Designing a minibinder for a NIPSNAP family protein from Halopseudomonas

Target sequence: MITCHVKYVIDPYQLAAFERYSRQWIGIVGRMGGVHHGYFLPSEGANNVAYCLFSFPSLADYERYRQQAAEDAECVRLVEEATALKFIVSYERSFVRPVLESL

Starting binder: SLSTRELAERYTAADISAEERYALLRAGAIAYLHDPKLYAEIVAFIRKNGTKEQLEFFLEFIDNIMNAH

The two are predicted to dock like this:
Amino acid sequence: MITCHVKYVIDPYQLAAFERYSRQWIGIVGRMGGVHHGYFLPSEGANNVAYCLFSFPSLADYERYRQQAAEDAECVRLVEEATALKFIVSYERSFVRPVLESL
Amino acid sequence: SLSTRELAERYTAADISAEERYALLRAGAIAYLHDPKLYAEIVAFIRKNGTKEQLEFFLEFIDNIMNAH
């Protein structure tokens, strides 16, 4: 199992838009064979940093998901809107090995 | 449906519709994954015939759909 960790720098005036986008992506990852662990939006501290974590069985399964997402009408429209509104300022994507007690 | 060249021509048109923009963005993402020569041709066409804003949006969209999720 591999976990994708994404740190987002977001526009703090568009947190509601980022939250709506996040809810859609939780569903998308699930229907494309992943397990989403959630988005984590600003609460106390920096007002413009968010995180998400989601997992696939392997990097090969993640690559298949990435190809599916690029061809998916819902994903394309969501990313087109995000690009137009510019609520994602930057991102750092990394792949990490999860350590979970029940495994 | 329009060829990828026809979509690129429509993407750079002054009267582009939301559906035409969506169609080229989707075709661009598919080309990025599967046909690097076609992708390079799309980028070159937009660079030559489009606005700086159209090119920047297209490139930012491709980066986001591939890498920001």

All structures and binding outcomes here are computed predictions, with no affinity measurements behind them.

1. Q: Judge the Arg26Ser, Ala29Leu candidate: does predicted binding drop? A: Yes, it drops steeply. In the binder's second helix, Arg26 hydrogen-bonds to the backbone of target Glu71 and rests on target Val76, whereas serine only grazes the valine. Leu29 meets target Ala70 more fully than alanine does, but binder Leu33 loses target Gln67. Lost reach and added bulk could both contribute. The starting binder remains the working design.

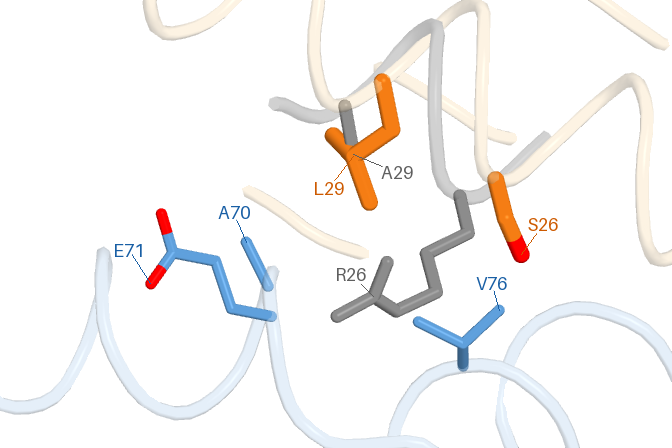
Arg26Ser and Ala29Leu near target Ala70, Glu71 and Val76, with old side chains gray, new ones orange and target residues blue. These views use one predicted model apiece and draw its polar contacts as dashes; the text follows the consensus of the predictions, so the two can differ.

2. Q: Should Arg26Lys with Asn67Leu be considered a gain in binding? A: No, it is predicted to lose binding. Lys26 keeps the charge and touches target Glu71, but lacks arginine's backbone hydrogen bond, and binder His34 loses its bond to that glutamate too. In the fourth helix, Leu67 retains target Tyr91 but gives up asparagine's packing and hydrogen bond with target Arg93. The missing polar links may explain the decline.

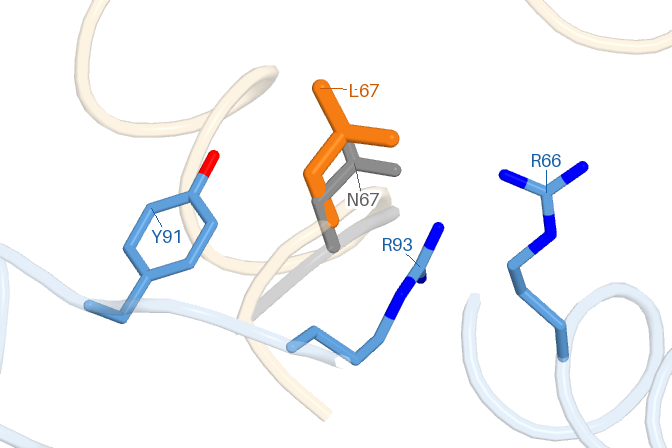
Asn67Leu beside target Arg66, Tyr91 and Arg93.

3. Q: Is Glu60Tyr with Phe61Ile a downgrade from the working design? A: Yes, a large predicted downgrade. In the fourth helix, Glu60 touches target Thr83 and forms a salt bridge with target Lys86, while Phe61 covers target Val76, Val79 and Glu80. The candidate cannot be placed reliably on the target, so its contacts are unknown. Removing a charge pair and an aromatic ring together may be too much.

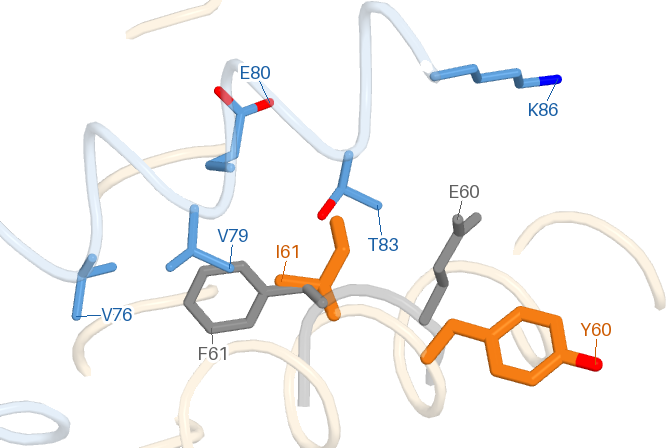
Phe61Ile and Glu60Tyr with target Val76, Val79, Glu80, Thr83 and Lys86.

4. Q: Is binding preserved, improved or reduced following Glu19Ile and Phe61Leu? A: Greatly reduced, the prediction says. Isoleucine in the second helix cannot replace Glu19's salt bridge to target Arg77. Leu61 still meets target Val79 and Glu80 but misses Val76, and binder Ile65 loses target Cys75. A smaller hydrophobic side chain may cover this helix poorly, though the lost charge pair could matter too.

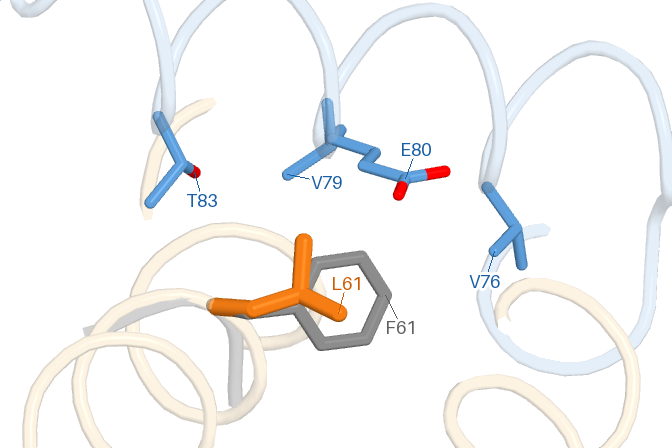
Phe61Leu against target Val76, Val79, Glu80 and Thr83.

5. Q: Judge the Ala68Ile candidate: does predicted binding drop? A: No, it climbs. In the binder's terminal loop, isoleucine keeps alanine's backbone hydrogen bond to target Tyr8 and its packing against target Tyr91, and also reaches target Ile88. The larger side chain probably fills spare hydrophobic space, outweighing binder Asp63's lost contacts with target Tyr91. This becomes the working design.

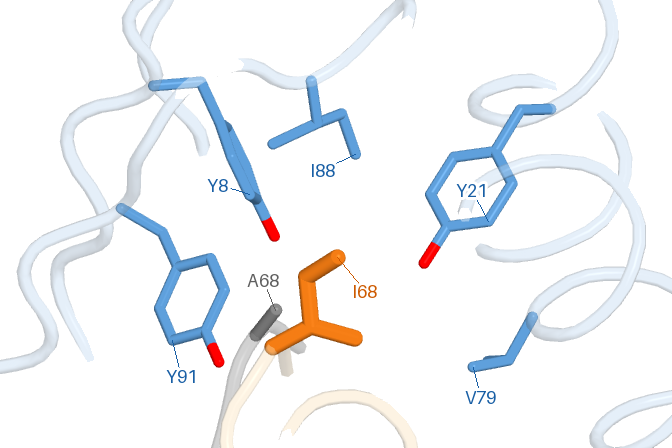
Ala68Ile among target Tyr8, Tyr21, Val79, Ile88 and Tyr91.

6. Q: Does Phe61Ala with Ile68Ala count as a gain in binding? A: No, the predicted loss is large. Ala68 surrenders the contact with target Ile88. Ala61 only brushes target Val79 and Thr83, where the ring spanned Val76, Val79 and Glu80. Undoing the previous gain presumably costs something, and stripping away the ring probably adds to it.

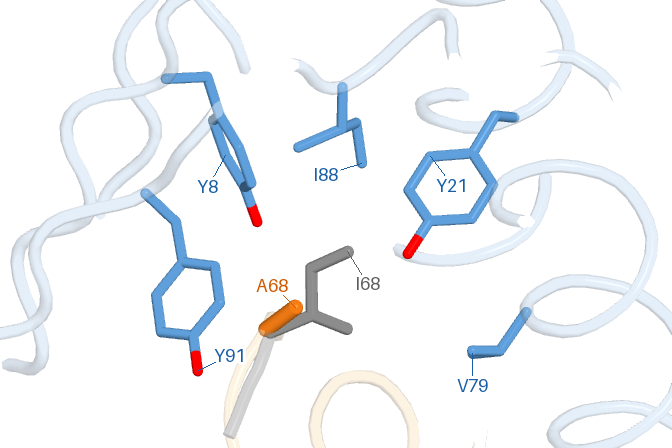
Ile68Ala among target Tyr8, Tyr21, Val79, Ile88 and Tyr91.

7. Q: Should we consider Leu33Met a downgrade? A: No, it is essentially a lateral move in predicted binding. From the second helix, flexible methionine keeps leucine's contacts with target Gln67 and Glu71 and adds Ala70. Either hydrophobic side chain seems adequate, and the working design keeps leucine.

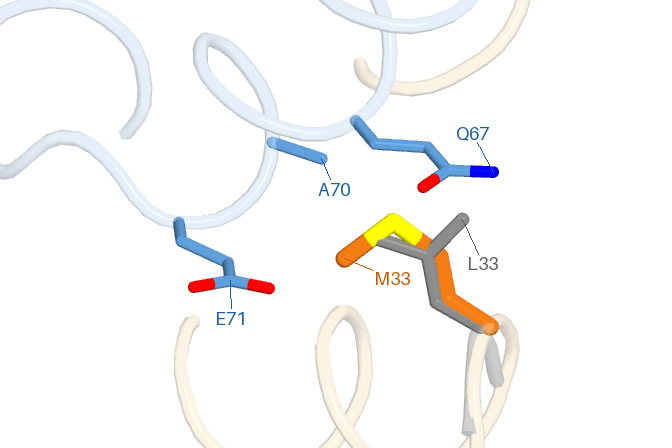
Leu33Met beside target Gln67, Ala70 and Glu71.

8. Q: Is predicted binding preserved, improved or reduced following Tyr22Pro and Leu38Lys? A: Improved. Pro22, in the second helix, touches target Arg77 and Glu80 just as tyrosine does. Position 38, in the third helix, has no lasting target contact with either residue. Elsewhere, binder Asp63 regains its hydrogen bond to target Tyr91, and binder Ile65 meets target Val76. The effect may be indirect, and neither edit can be credited alone. Both enter the working design.

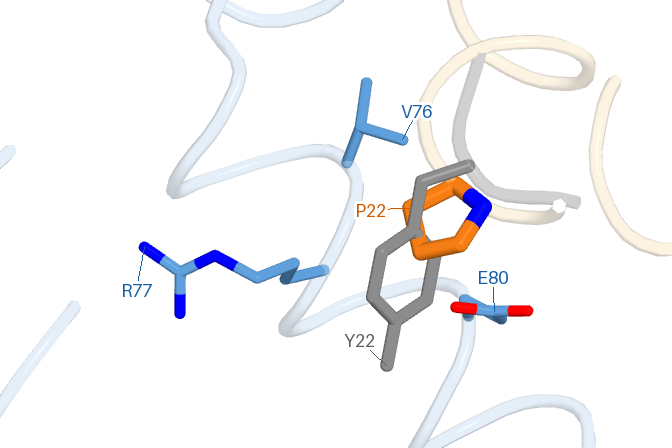
Tyr22Pro near target Val76, Arg77 and Glu80.

9. Q: Judge Phe57Ser with His69Met: does predicted binding fall? A: Yes, sharply. Phe57, in the fourth helix, lies across target Glu80, Thr83 and Ala84, while serine scarcely reaches Thr83. At the binder's tip, Met69 keeps target Trp25 and finds Ala69 and Arg93, but loses histidine's hydrogen bonds to target Tyr62 and Tyr65. Both the lost ring packing and the rearranged tip are plausible causes.

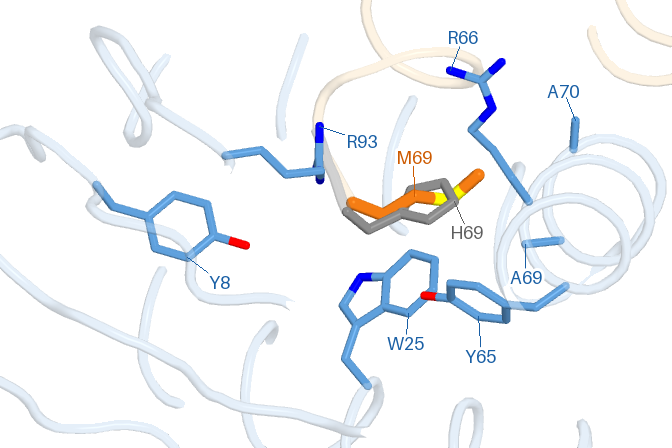
His69Met with target Tyr8, Trp25, Tyr65, Arg66, Ala69, Ala70 and Arg93.

10. Q: Should Ile68Phe with His69Gln be considered a gain in binding? A: No, the predicted effect is neutral. Phe68 retains isoleucine's contacts and adds target Val79. Gln69 keeps target Trp25 and Tyr62, trading Tyr65 for hydrogen bonds to target Tyr8 and Tyr39. Meanwhile, binder Glu60 loses target Thr83 and binder Asn64 loses target Tyr91. Gains and losses may cancel, and the working design is unchanged.

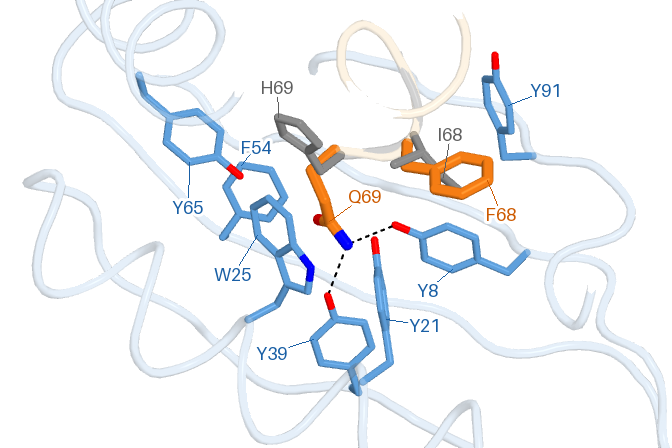
His69Gln and Ile68Phe among target Tyr8, Tyr21, Trp25, Tyr39, Phe54, Tyr65 and Tyr91.

11. Q: Would Arg21Lys with Ala29Tyr be a downgrade? A: Yes, a severe one by prediction. In the second helix, Lys21 still touches target Glu80 but lacks arginine's salt bridge. Tyr29 meets target Ala70, as alanine does, yet binder Ile30 and Leu33 lose target Glu71, and the leucine also loses target Gln67. The bulky ring may hold this stretch away from the target.

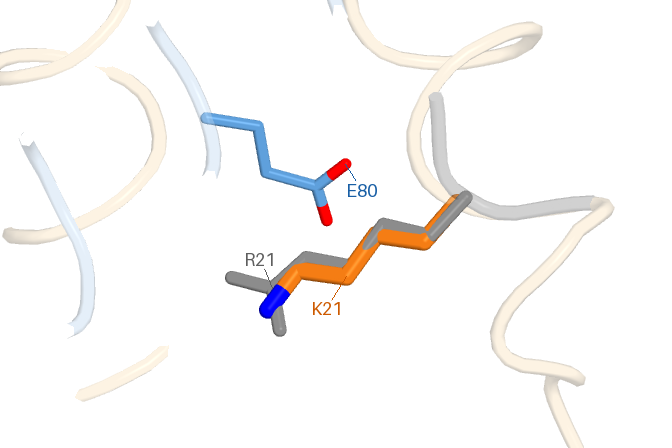
Arg21Lys beside target Glu80.

12. Q: Is binding preserved, improved or reduced following Leu25Glu and Ile30Val? A: Reduced, according to the prediction. Both sit in the second helix, where Val30 keeps isoleucine's contact with target Glu71. Leu25 rests against target Glu80, so glutamate there brings two negative charges together, and binder Arg21 also loses its packing on that residue. Repulsion is the likelier explanation, though the edits are not tested separately.

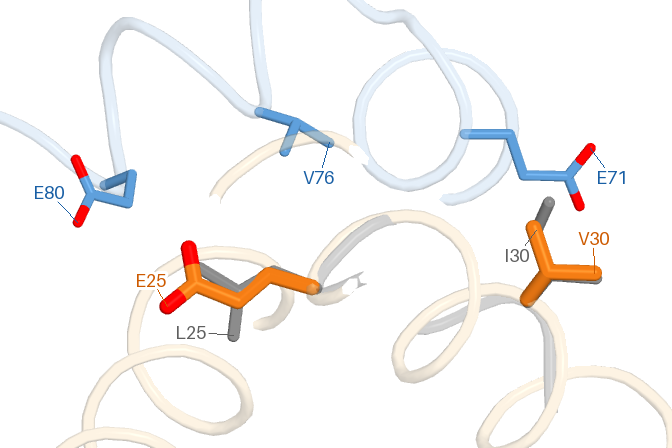
Leu25Glu and Ile30Val near target Glu71, Val76 and Glu80.

13. Q: Judge Phe57Arg with Asn64His: does predicted binding drop? A: Yes, it drops a long way. Of phenylalanine's three partners, Arg57 keeps only target Ala84. Further along the fourth helix, His64 packs against and hydrogen-bonds to target Thr83, but lacks asparagine's second bond to target Tyr91. Arginine seems a poor substitute for a flat ring, and asparagine may bridge its two partners better.

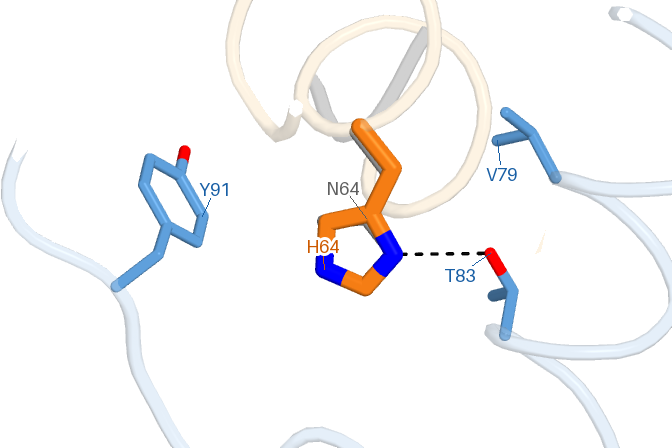
Asn64His near target Val79, Thr83 and Tyr91.

14. Q: Is Ala29Lys with Glu60Arg a gain-of-binding candidate? A: No, it is predicted to lose heavily. No dependable binding arrangement emerges, so the explanation rests on the old contacts. Lysine puts a long, charged chain where Ala29 meets target Ala70. Arginine reverses the charge that pairs Glu60 with target Lys86, which could turn attraction into repulsion.

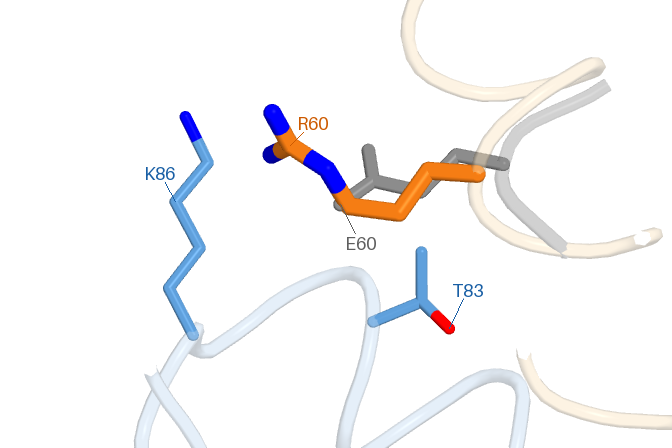
Glu60Arg with target Thr83 and Lys86.

15. Q: We would like to know whether Phe57His with Met66Ser is a downgrade. A: Yes, a major predicted downgrade. His57 hydrogen-bonds to target Glu80 and touches Thr83, but loses Ala84. In the same helix, Ser66 keeps the backbone bond to target Arg66 without methionine's packing against it. Binder Ile68 gains contacts, while binder Pro22, Leu33 and Glu60 each lose one. Smaller, polar side chains apparently fail to replace the hydrophobic cover.

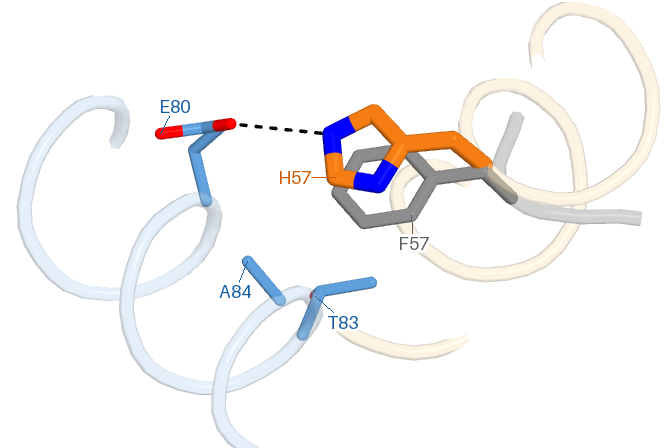
Phe57His against target Glu80, Thr83 and Ala84.

16. Q: Is predicted binding preserved, improved or reduced following Ala14Ser? A: Preserved. Neither residue at this binder loop position makes a persistent contact with the target, which fits the neutral result. The working design keeps alanine.

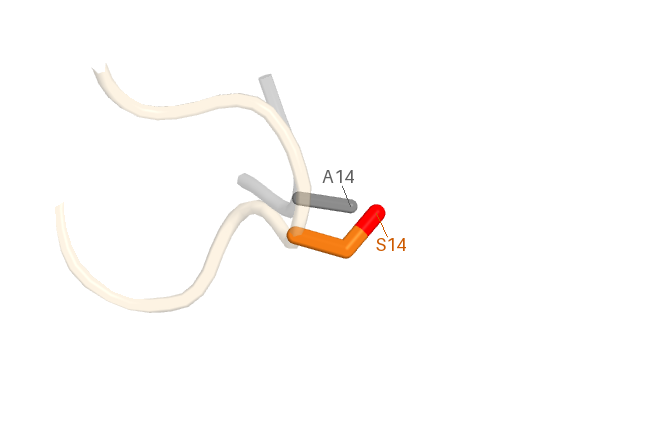
Ala14Ser, with no target residue close enough to draw.

17. Q: Judge Thr4Ser with Arg5Glu: does predicted binding drop? A: No, it rises. Both positions lie in the first helix and make no steady contact with the target before or after, so the contacts do not explain the gain. Glutamate near a helix's start can stabilize it, but that is only a possibility here. Both edits join the working design.

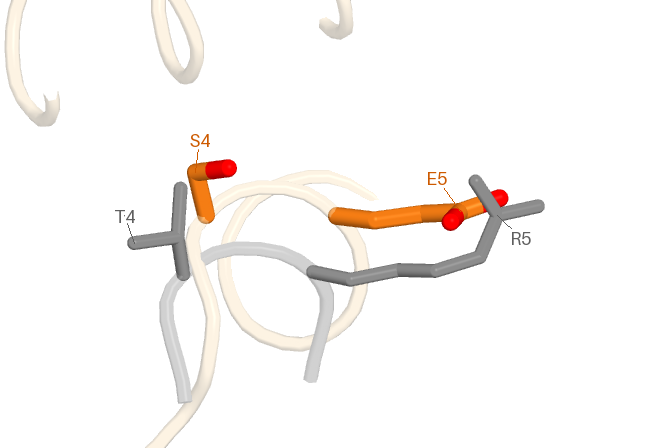
Thr4Ser and Arg5Glu, with no target residue close enough to draw.

18. Q: Should Arg21Ile with Glu60Asp be considered a gain in binding? A: No, predicted binding falls steeply. Ile21 gives up arginine's packing and salt bridge with target Glu80. Asp60 keeps the negative charge but, being one carbon shorter, hardly reaches target Thr83 and Lys86. Two salt bridges vanish together, and the second suggests that length matters alongside charge.

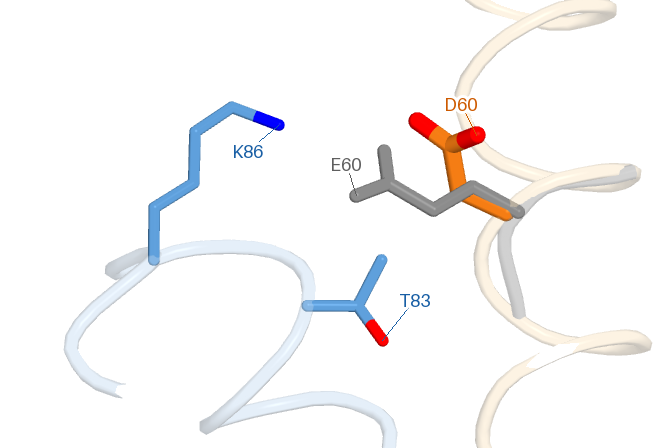
Glu60Asp near target Thr83 and Lys86.

19. Q: Is Leu25Val with Phe61Lys a downgrade from the working design? A: Yes, a large predicted downgrade. The candidate finds no trustworthy placement on the target. Valine shortens the side chain that rests on target Glu80, and lysine puts a charge where the ring covers target Val76 and Val79. Both plausibly weaken packing against the same target helix.

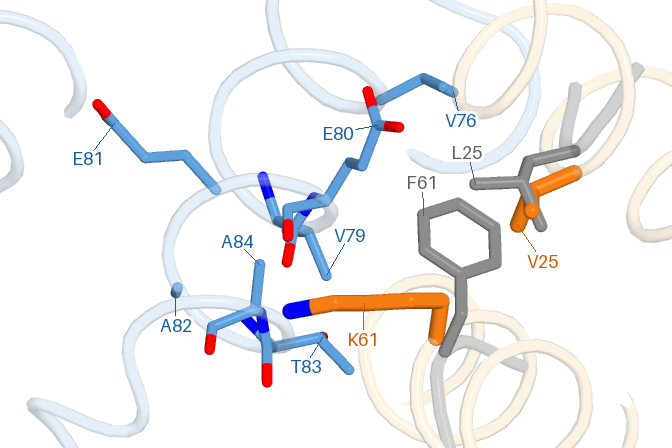
Phe61Lys and Leu25Val laid onto the earlier design's pose, near target Val76 and Val79 through Ala84.

The best design overall is candidate 17, which carries Thr4Ser, Arg5Glu, Tyr22Pro, Leu38Lys and Ala68Ile. It is predicted to bind far better than the starting binder, with a confidently modelled interface.

Final binder: SLSSEELAERYTAADISAEERPALLRAGAIAYLHDPKKYAEIVAFIRKNGTKEQLEFFLEFIDNIMNIH

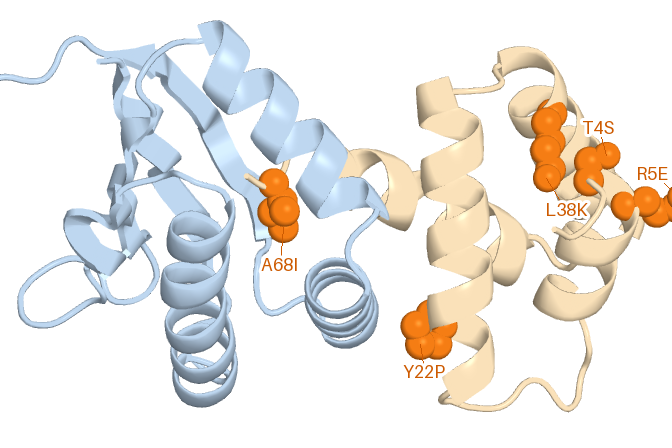
The final complex, with the target pale blue, the binder pale orange and side chains that differ from the start shown as orange spheres.

What does this target want from a binder? The predictions favor hydrophobic cover along the target helix from Val76 to Ala84, supplied by binder Phe57 and Phe61, with Leu25 and Ile65 alongside. They favor a large hydrophobic residue at binder position 68, reaching target Ile88 and Tyr91; Ala68Ile is the only gain traced to a single edit. Next to it, histidine at 69 hydrogen-bonds among the target's tyrosines, and glutamine is tolerated when paired with Phe68. Binder position 33 accepts leucine or methionine.

Around this packing, the predictions favor polar side chains with the reach to meet their partners: binder Arg21 for target Glu80, Arg26 and His34 for target Glu71, Glu60 for target Lys86, Asn64 for target Thr83 and Tyr91, and Asn67 for target Arg93. They argue against replacing either phenylalanine with a smaller or polar residue, enlarging binder Ala29, shortening or swapping the charged partners, and placing a negative charge beside target Glu80. These cautions come from paired edits, so each position's share remains an inference.